Designing a minibinder against the bacterial ribonuclease VapC

The target is ribonuclease VapC: MSDKYFLDTNIFVYSYDRSAKAKRSRAQELIESALQTHRGVISTQVLQEFLNVSTTKFAKRLTTHDSYRYLDSVLAPLCEVFPSVALYRSALELREETRYSFYDSLIIAAALHAGCTTLYSEDLRDGHNVRGLRIRDPFPGSV

The starting binder is: KFKFNTDLEDEEMEKQVEEILEYAKERVSPELLEEIKKFVEEHKDSPIFDFVLRIMLKKNGLVN

Modelled complex:
């Protein structure tokens, strides 16, 4: 069985950020690999966060029509983890264990529930190991 | 297979889109070609255009 990985929201944000060319290229590579191999996954939290940010915060915002296409082509095919009481209990336990925020702990909980061994995230501590889940910053260390 | 670059600016991207449509014309069904053309028309000004187009092309064996 091949190792599974989880993609945090910023990977999708950088995949369209033309001002950060190296991060954009790496993010696109990760997302394309996830779609091709089915080894990379997300949760409804990542899906919700991206849809919100891309329609409210981007300099060139996604229209509703664009959002439908991105949801159908990119986000939905990757989405494996859905809300549950068990997931939220796990997030609360992880928040106590790691001292990350609730929403960061919920991302970690989702990655663990999906059976991932790697969580790609820019915002969490690179190299941190949480219950066998290795958190990695996938982006170059420059700029 | 066609090399599709998502780092191009508007004018270069527009030329590349014309090139990939011509490349696809003899390699895909007329129905798929029309689907690709419809996507281009509907999303060419979208910030997700180039990346989602590449995903679509890759899914259909036109790019690596």
């Amino acid at each position: 069985m091949s190792d599974k990985y989880f993609l945090d929201t910023n990977i999708f944000v950088y995949s369209y950020d033309r001002s950060a060319k190296a991060k954009r290229s790496r993010a696109q590579e990760l997302i394309e690999s996830a779609l091709q191999t089915h080894r990379g996954v997300i949760s409804t939290q990542v899906l919700q966060e991206f849809l919100n940010v891309s329609t409210t915060k981007f300099a060139k915002r996604l229209t509703t029509h664009d959002s439908y296409r991105y949801l159908d082509s990119v986000l939905a095919p990757l989405c494996e983890v859905f809300p549950s009481v068990a997931l939220y209990r796990s997030a609360l336990e992880l928040r106590e264990e790691t001292r990350y925020s609730f929403y960061d702990s919920l991302i970690i909980a989702a990655a663990l529930h999906a059976g991932c061994t790697t969580l790609y995230s820019e915002d969490l501590r690179d190299g941190h190991n949480v219950r066998g889940l290795r958190i990695r910053d996938p982006f170059p260390g420059s700029v | 297979k066609f090399k599709f670059n998502t780092d191009l600016e508007d004018e270069e991207m527009e030329k590349q889109v014309e090139e990939i449509l011509e490349y696809a014309k003899e390699r895909v069904s007329p129905e798929l070609l029309e689907e690709i053309k419809k996507f281009v028309e509907e999303h060419k000004d979208s910030p997700i255009f180039d990346f989602v187009l590449r995903i679509m092309l890759k899914k259909n064996g036109l790019v690596n």

Every structure here is predicted, and every change in binding is a computer model's assessment of that structure, not a measurement.

Mutant 1. The swap I55→F, in the binder's third helix, lowers predicted affinity. Isoleucine rests against target L35, and so does phenylalanine. Elsewhere, binder F51 gains target L35 and V74 and binder E9 meets target R18, while binder R54 loses its hydrogen bond to target Q28. The larger ring may disturb its neighbours at a cost the added contacts cannot repay. The starting design remains the current lead.

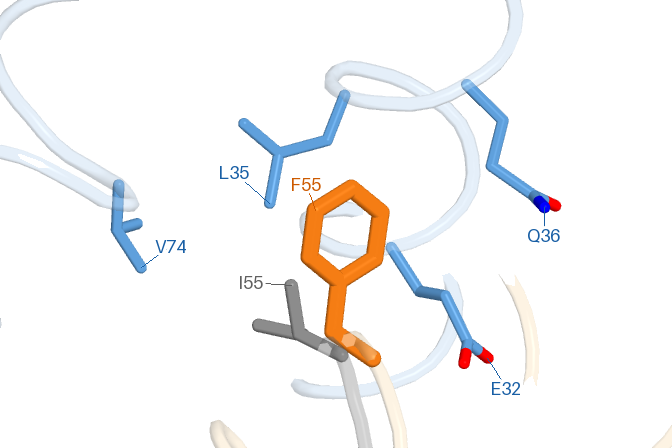
Binder I55→F, with the old side chain in gray, the new one in orange, and target E32, L35, Q36 and V74 in blue. In every panel, a dashed line is a polar contact in that particular model; the text goes by what most predictions agree on, which may be fewer bonds.

Mutant 2. With I48→R, also in the third helix, predicted affinity falls sharply. Isoleucine nestles among target L62, D66 and Y70, whereas arginine cannot be placed with confidence, so its contacts are unknown. A long, charged side chain probably suits the leucine and tyrosine surfaces poorly, even with an aspartate nearby. The swap is dropped.

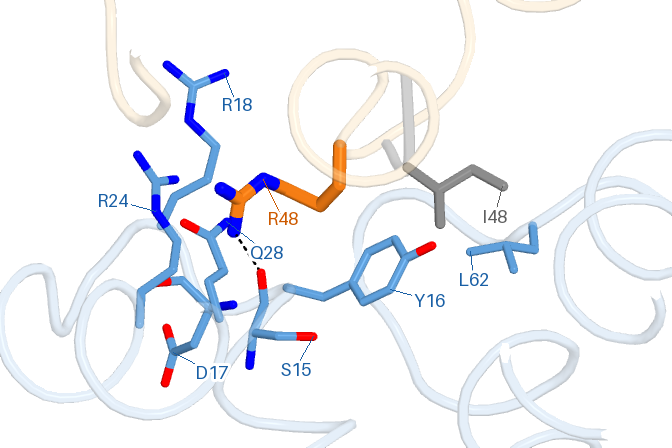
Binder I48→R, with target residues including Y16, R18, R24 and L62.

Mutant 3. Pairing T6→Q in a binder loop with H43→R in the second helix leaves predicted affinity about level. Glutamine keeps the hydrogen bond to target Q28 but loses the backbone hydrogen bond to target R24. Histidine lies against target H65 and R69 and bonds to D66, while arginine finds no lasting partner. Binder D45 and P47 also let go of target K60, and binder F51 gains target Y70. The contacts do not explain why so many losses cost so little. Neither swap is kept.

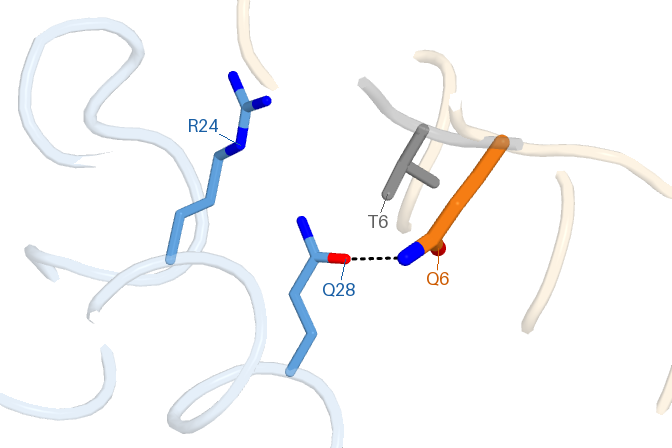
Binder T6→Q beside target R24 and Q28.

Mutant 4. E34→K, in the binder's second helix, makes no appreciable difference to predicted affinity. Neither side chain has a stable contact with the target, which probably explains why the charge can be reversed. A hydrogen bond appears between binder K58 and target Q36 without evident benefit, and the current lead stands.

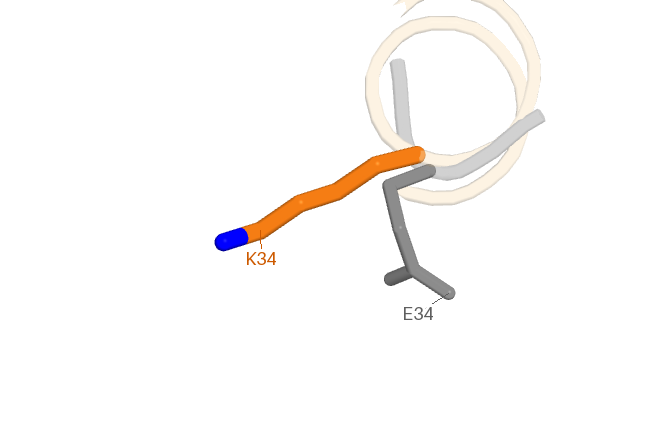
Binder E34→K, with no target residue close enough to be drawn.

Mutant 5. The binder loop swap D7→L raises predicted affinity. Aspartate touches target K21 and forms a salt bridge with R24; leucine gives up the bridge and lies along target K21, R24 and S25. Lysine and arginine carry their charges on long hydrocarbon stems, which may give leucine a useful surface. Contacts also shift around target E32, which gains binder R54, I55 and K58 and loses binder F51, so the benefit may not be wholly local. This mutant becomes the current lead.

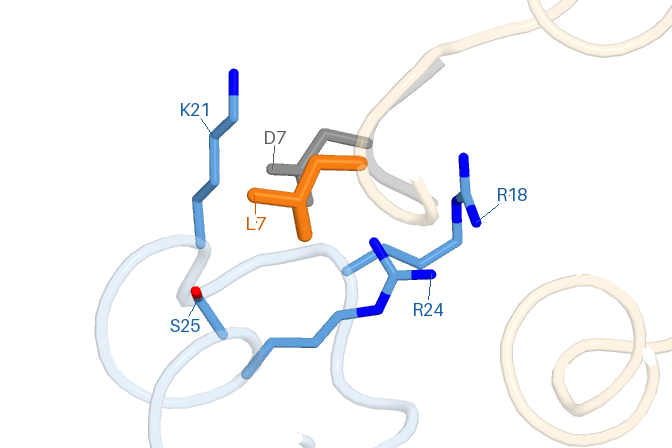
Binder D7→L among target R18, K21, R24 and S25.

Mutant 6. When L8→G in the same loop accompanies V52→L in the third helix, predicted affinity drops steeply. Binder L8 only grazes target R18, and glycine holds no contact. At position 52, leucine keeps valine's contact with target R69 and adds Y70. Meanwhile binder T6 loses its hydrogen bond to target Q28, and binder L7 leaves target K21 and S25. Flexible glycine may loosen the loop, but the effects of the two swaps cannot be separated. Both are discarded.

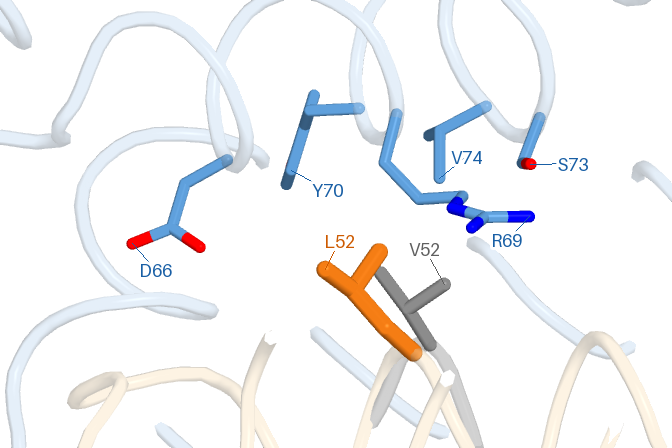
Binder V52→L with target D66, R69, Y70, S73 and V74.

Mutant 7. After H43→S in the second helix, predicted affinity is essentially unchanged. In the current lead, histidine hydrogen-bonds to target H65 and D66 and leans on H65 and R69; serine merely brushes R69. A new salt bridge from binder E42 to target R69 may compensate, or histidine's hydrogen bonds may be worth little more than those it could make with water. The swap is not carried forward.

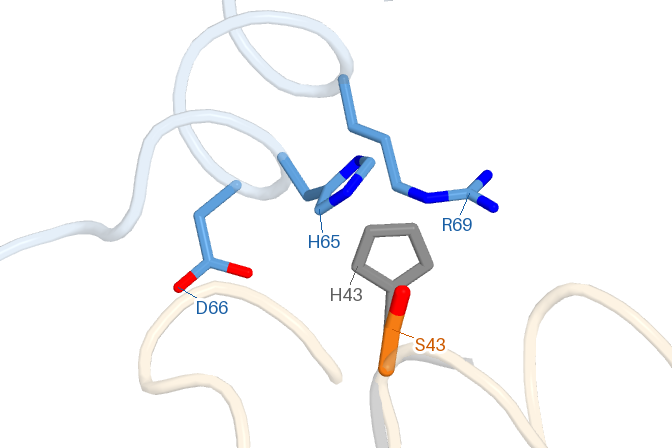
Binder H43→S facing target H65, D66 and R69.

Mutant 8. S46→G, in the loop between the binder's second and third helices, brings predicted affinity down. The serine hydrogen-bonds to target D66, which glycine hardly reaches. No other contact changes, so the missing bond is a likely cause, perhaps along with a floppier backbone. Serine stays.

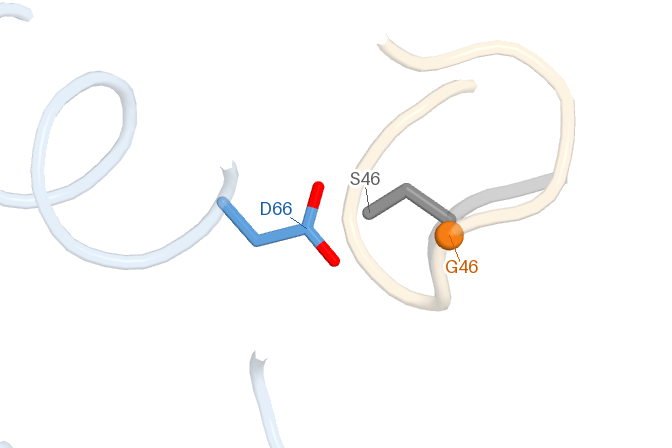
Binder S46→G next to target D66.

Mutant 9. With H43→F, predicted affinity rises. Phenylalanine keeps the packing against target H65 and R69 while giving up the hydrogen bonds to H65 and D66, and binder V52 slips away from target R69. A nonpolar aromatic ring can sit well against histidine and arginine, and it is easier to withdraw from water than a polar one. This site therefore seems to reward packing more than hydrogen bonding. The current lead now carries L7 and F43.

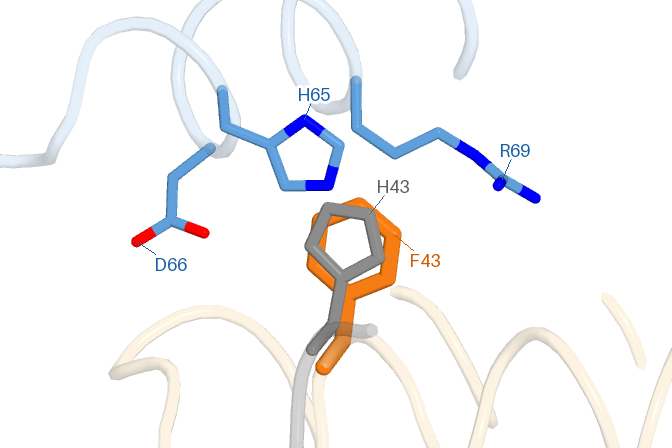
Binder H43→F facing target H65, D66 and R69.

Mutant 10. Combining L7→D with I55→V holds predicted affinity roughly steady. The restored aspartate trades contact with target K21 and S25 for its salt bridge to R24. Valine keeps target L35 but, being shorter than isoleucine, no longer reaches E32. Binder T6 and E9 both pick up target R18. Since leucine outperformed aspartate in mutant 5, either valine offsets the reversal or leucine matters less in this setting. The current lead retains L7 and I55.

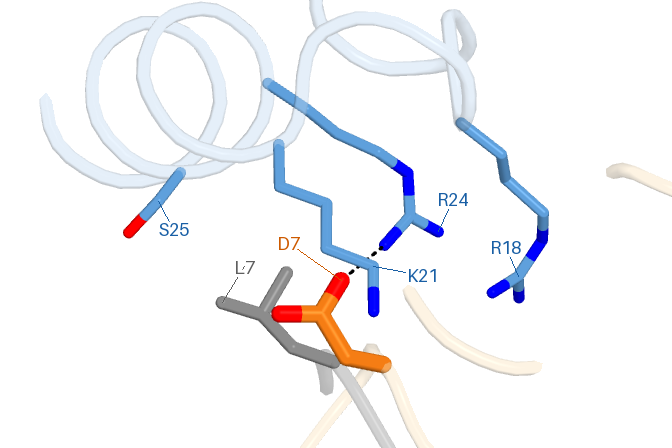
Binder L7→D among target R18, K21, R24 and S25.

Mutant 11. L7→N in the loop and F51→H in the third helix together lift predicted affinity. Asparagine replaces leucine's packing against target K21 and S25 with hydrogen bonds to R24 and S25. Histidine, like phenylalanine, lies against target Q28 and I31; it loses S15 but now touches and hydrogen-bonds to E32. Binder V52 gains target Y70 and binder R54 regains its bond to target Q28, though binder I55 loses target E32. Both new side chains plausibly suit their partly polar surroundings, but neither can be credited alone. Both join F43 in the current lead.

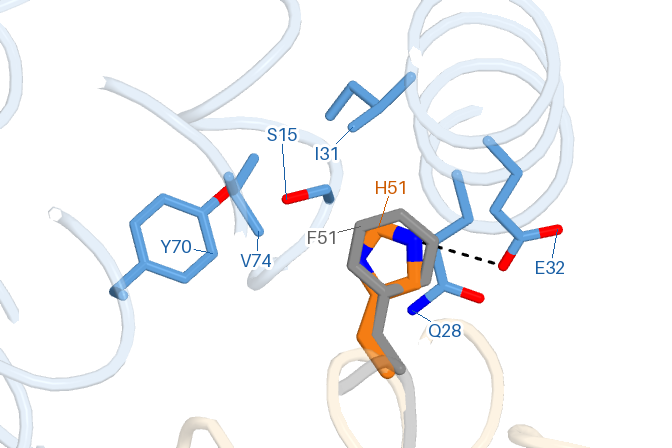
Binder F51→H with target residues including S15, Q28, I31 and E32.

Mutant 12. I55→L makes predicted affinity fall. Leucine preserves the contact with target L35 and adds E32, with nothing lost elsewhere, so the contacts do not account for the result. Shape may matter: isoleucine and valine branch right next to the backbone, whereas leucine and phenylalanine carry their bulk farther out. The binder keeps I55.

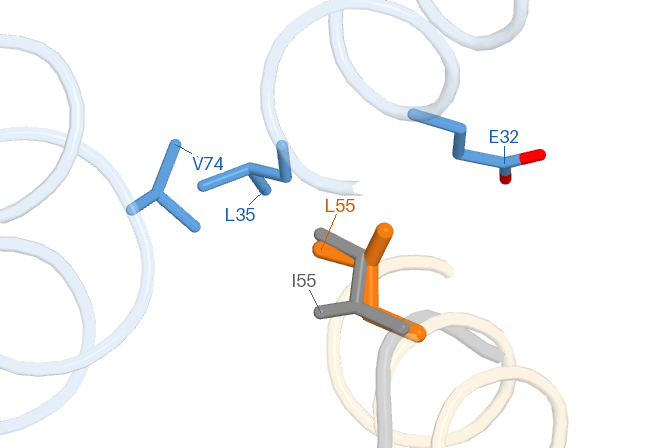
Binder I55→L near target E32, L35 and V74.

Mutant 13. The two loop swaps N7→Q and S46→E reduce predicted affinity. Glutamine, one carbon longer than asparagine, still bonds to target R24 but misses S25. Glutamate replaces serine's hydrogen bond to target D66 with a negative charge pressed against that acidic residue. Binder P47 also loses target Y16, and binder R54 its bond to target Q28. Charge repulsion is a reasonable suspect, although either swap could contribute. Neither is retained.

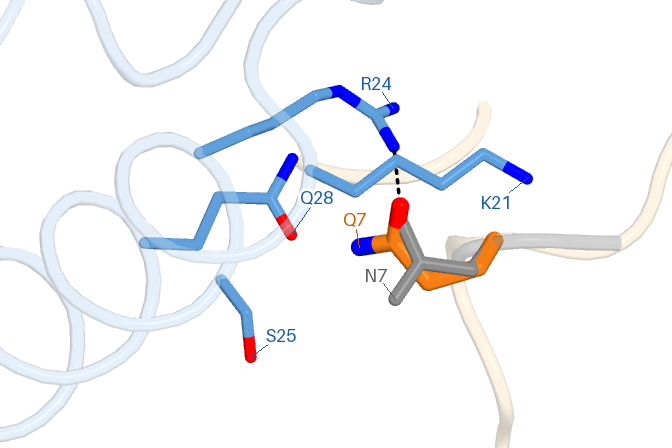
Binder N7→Q with target K21, R24, S25 and Q28.

Mutant 14. On swapping H51→M, predicted affinity declines. Methionine still covers target Q28 and I31 but has neither histidine's packing against E32 nor its hydrogen bond there. Binder E9 loses a salt bridge to target R18, and binder V52 parts from target Y70. This suggests that a ring able to donate a hydrogen bond fits here better than a flexible nonpolar chain. Histidine remains.

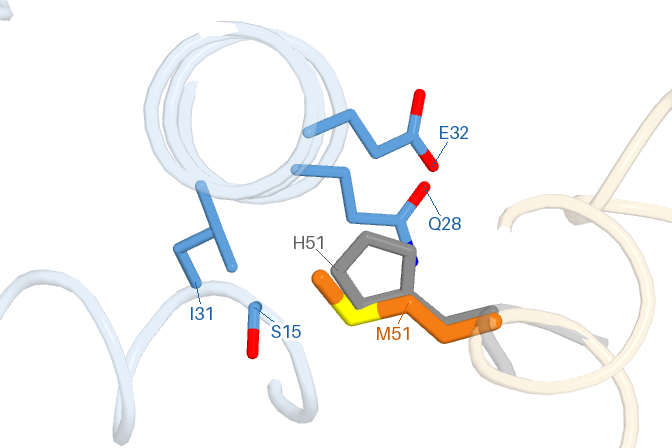
Binder H51→M with target S15, Q28, I31 and E32.

Mutant 15. P47→E, in the loop leading into the third helix, weakens predicted affinity. Proline sits against target Y16, K60 and L62. Glutamate keeps the first two, loses L62 and forms a salt bridge with target R18. However, binder E9 loses its own bridge to that arginine, so one ion pair simply replaces another. The backbone hydrogen bond between binder D45 and target K60 also disappears, hinting that proline's rigidity holds this loop in position. The swap is set aside.

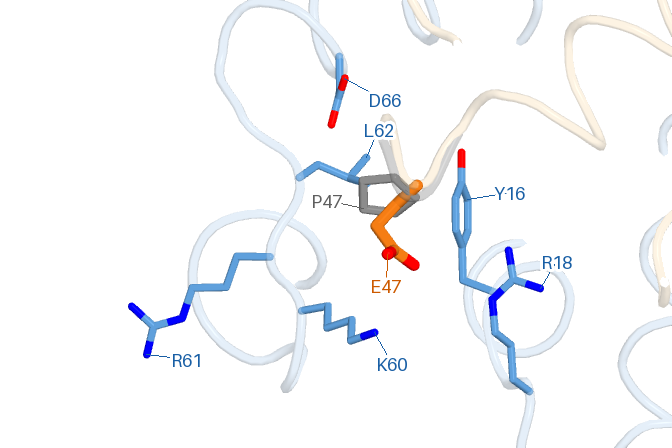
Binder P47→E with target residues including Y16, R18, K60 and L62.

Mutant 16. S46→H sends predicted affinity far down. Serine has its hydrogen bond to target D66, but histidine's position is too uncertain to assign any contacts. With glycine and glutamate also appearing in poorer mutants, a fair inference is that this site needs a small side chain that can donate a hydrogen bond. The current lead is unchanged.

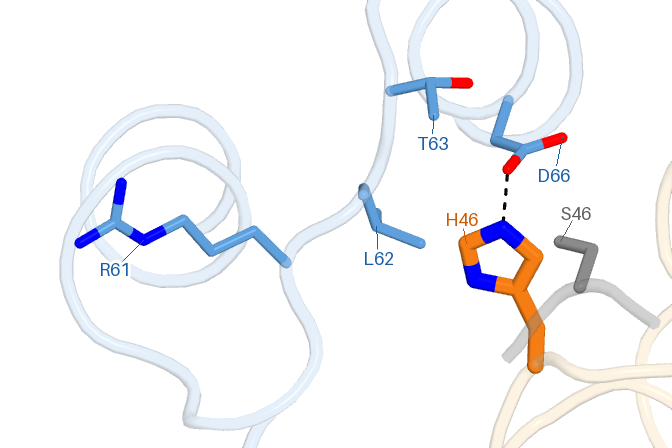
Binder S46→H near target R61, L62, T63 and D66.

Mutant 17. With M56→F and K58→G, both in the third helix, predicted affinity falls. Methionine and phenylalanine alike only skim target R69. Lysine lies against target E32 and Q36 and forms a salt bridge with E32, all of which glycine forfeits; binder P47 also loses target Y16. The lost lysine contacts and glycine's tendency to destabilize helices offer an explanation, though a cost from phenylalanine cannot be excluded. Both swaps are left behind.

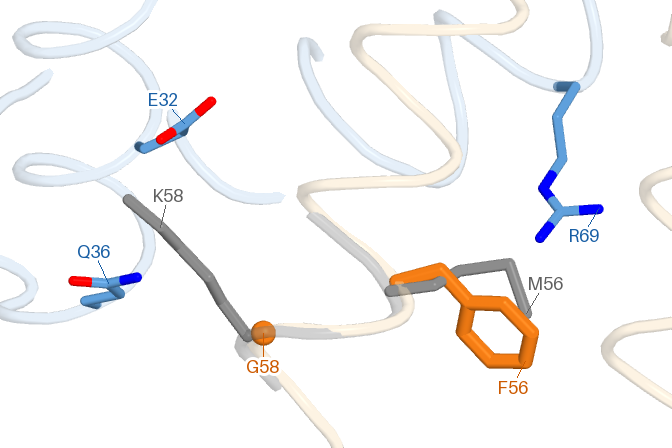
Binder M56→F and K58→G with target E32, Q36 and R69.

Mutant 18. F43→Q together with I55→L produces a large fall in predicted affinity. Glutamine offers a hydrogen bond to target H65 in place of the ring's packing against H65 and R69. Leucine again adds target E32 to L35. Binder E9 loses its bridge to target R18, and binder K58 its packing against target E32. Because I55→L alone costs less on the same lead in mutant 12, removing the ring probably adds to the damage. Neither swap is adopted.

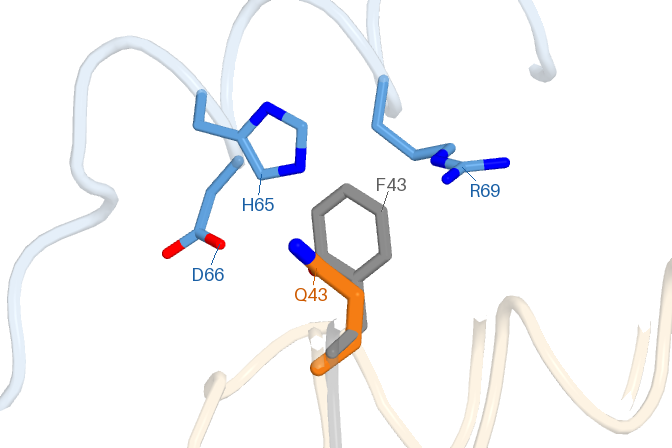
Binder F43→Q facing target H65, D66 and R69.

Mutant 19. F43→S cuts predicted affinity sharply. Where phenylalanine rests against target H65 and R69, serine makes only glancing contact with H65 and D66. Target R69 gains binder V52 but loses binder I48, and the bridge from binder E9 to target R18 goes. Serine is about as good as histidine in mutant 7, so the fall here likely reflects the particular advantage of phenylalanine's nonpolar ring. The binder keeps F43.

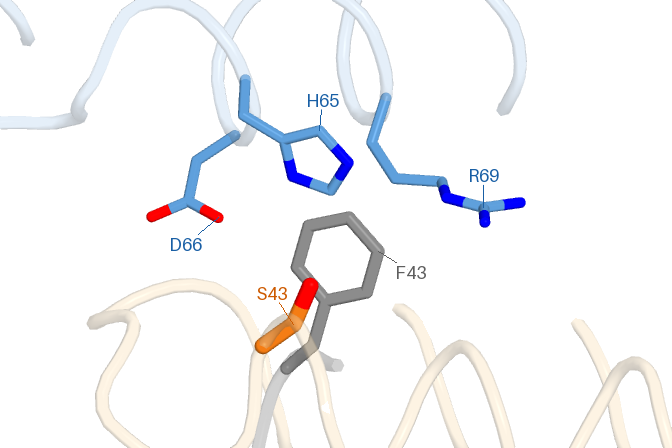
Binder F43→S facing target H65, D66 and R69.

The best design overall is mutant 11, which differs from the start by D7→N, H43→F and F51→H. Its predicted affinity is far higher than the starting binder's, and its interface is modelled with confidence.

Its sequence is: KFKFNTNLEDEEMEKQVEEILEYAKERVSPELLEEIKKFVEEFKDSPIFDHVLRIMLKKNGLVN

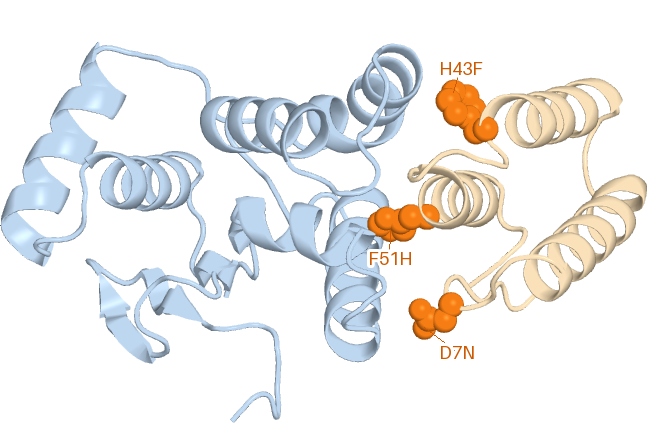
The whole final complex, with the target in pale blue, the binder in pale orange and the side chains that differ from the start as orange spheres.

Against VapC, the predictions favor close nonpolar packing on the surface formed by target Y16, L62, H65, R69 and Y70. On the binder, that means phenylalanine at position 43, proline at 47 and isoleucine at 48, accompanied by F39 and V52. Among these, position 46 is best served by a small hydrogen-bond donor, serine, facing target D66.

Along the target helix running from K21 to Q36, the predictions favor a more polar partner. Binder N7 bonds to target R24 and S25, and binder H51 combines ring packing with a bond to target E32, although their benefit is seen as a pair and leucine also beats aspartate at position 7. Binder R54 and K58 supply positive charge to target E32, while binder E9 and D50 supply negative charge to target R18, with D50 also reaching target R24; none of these charges is tested alone. At binder position 55, against target L35, isoleucine is preferred to leucine or phenylalanine, and valine may be tolerated.

The predictions argue against arginine at binder position 48, glutamate at 47, methionine in place of H51, a bulky or acidic residue at 46, and serine or glutamine in place of F43. Glycine is disfavored at 46 and suspect at 8 and 58, where it is tried only alongside another swap. An added contact or salt bridge is not enough to raise predicted affinity, so each swap is best judged by what it displaces as well as by what it adds.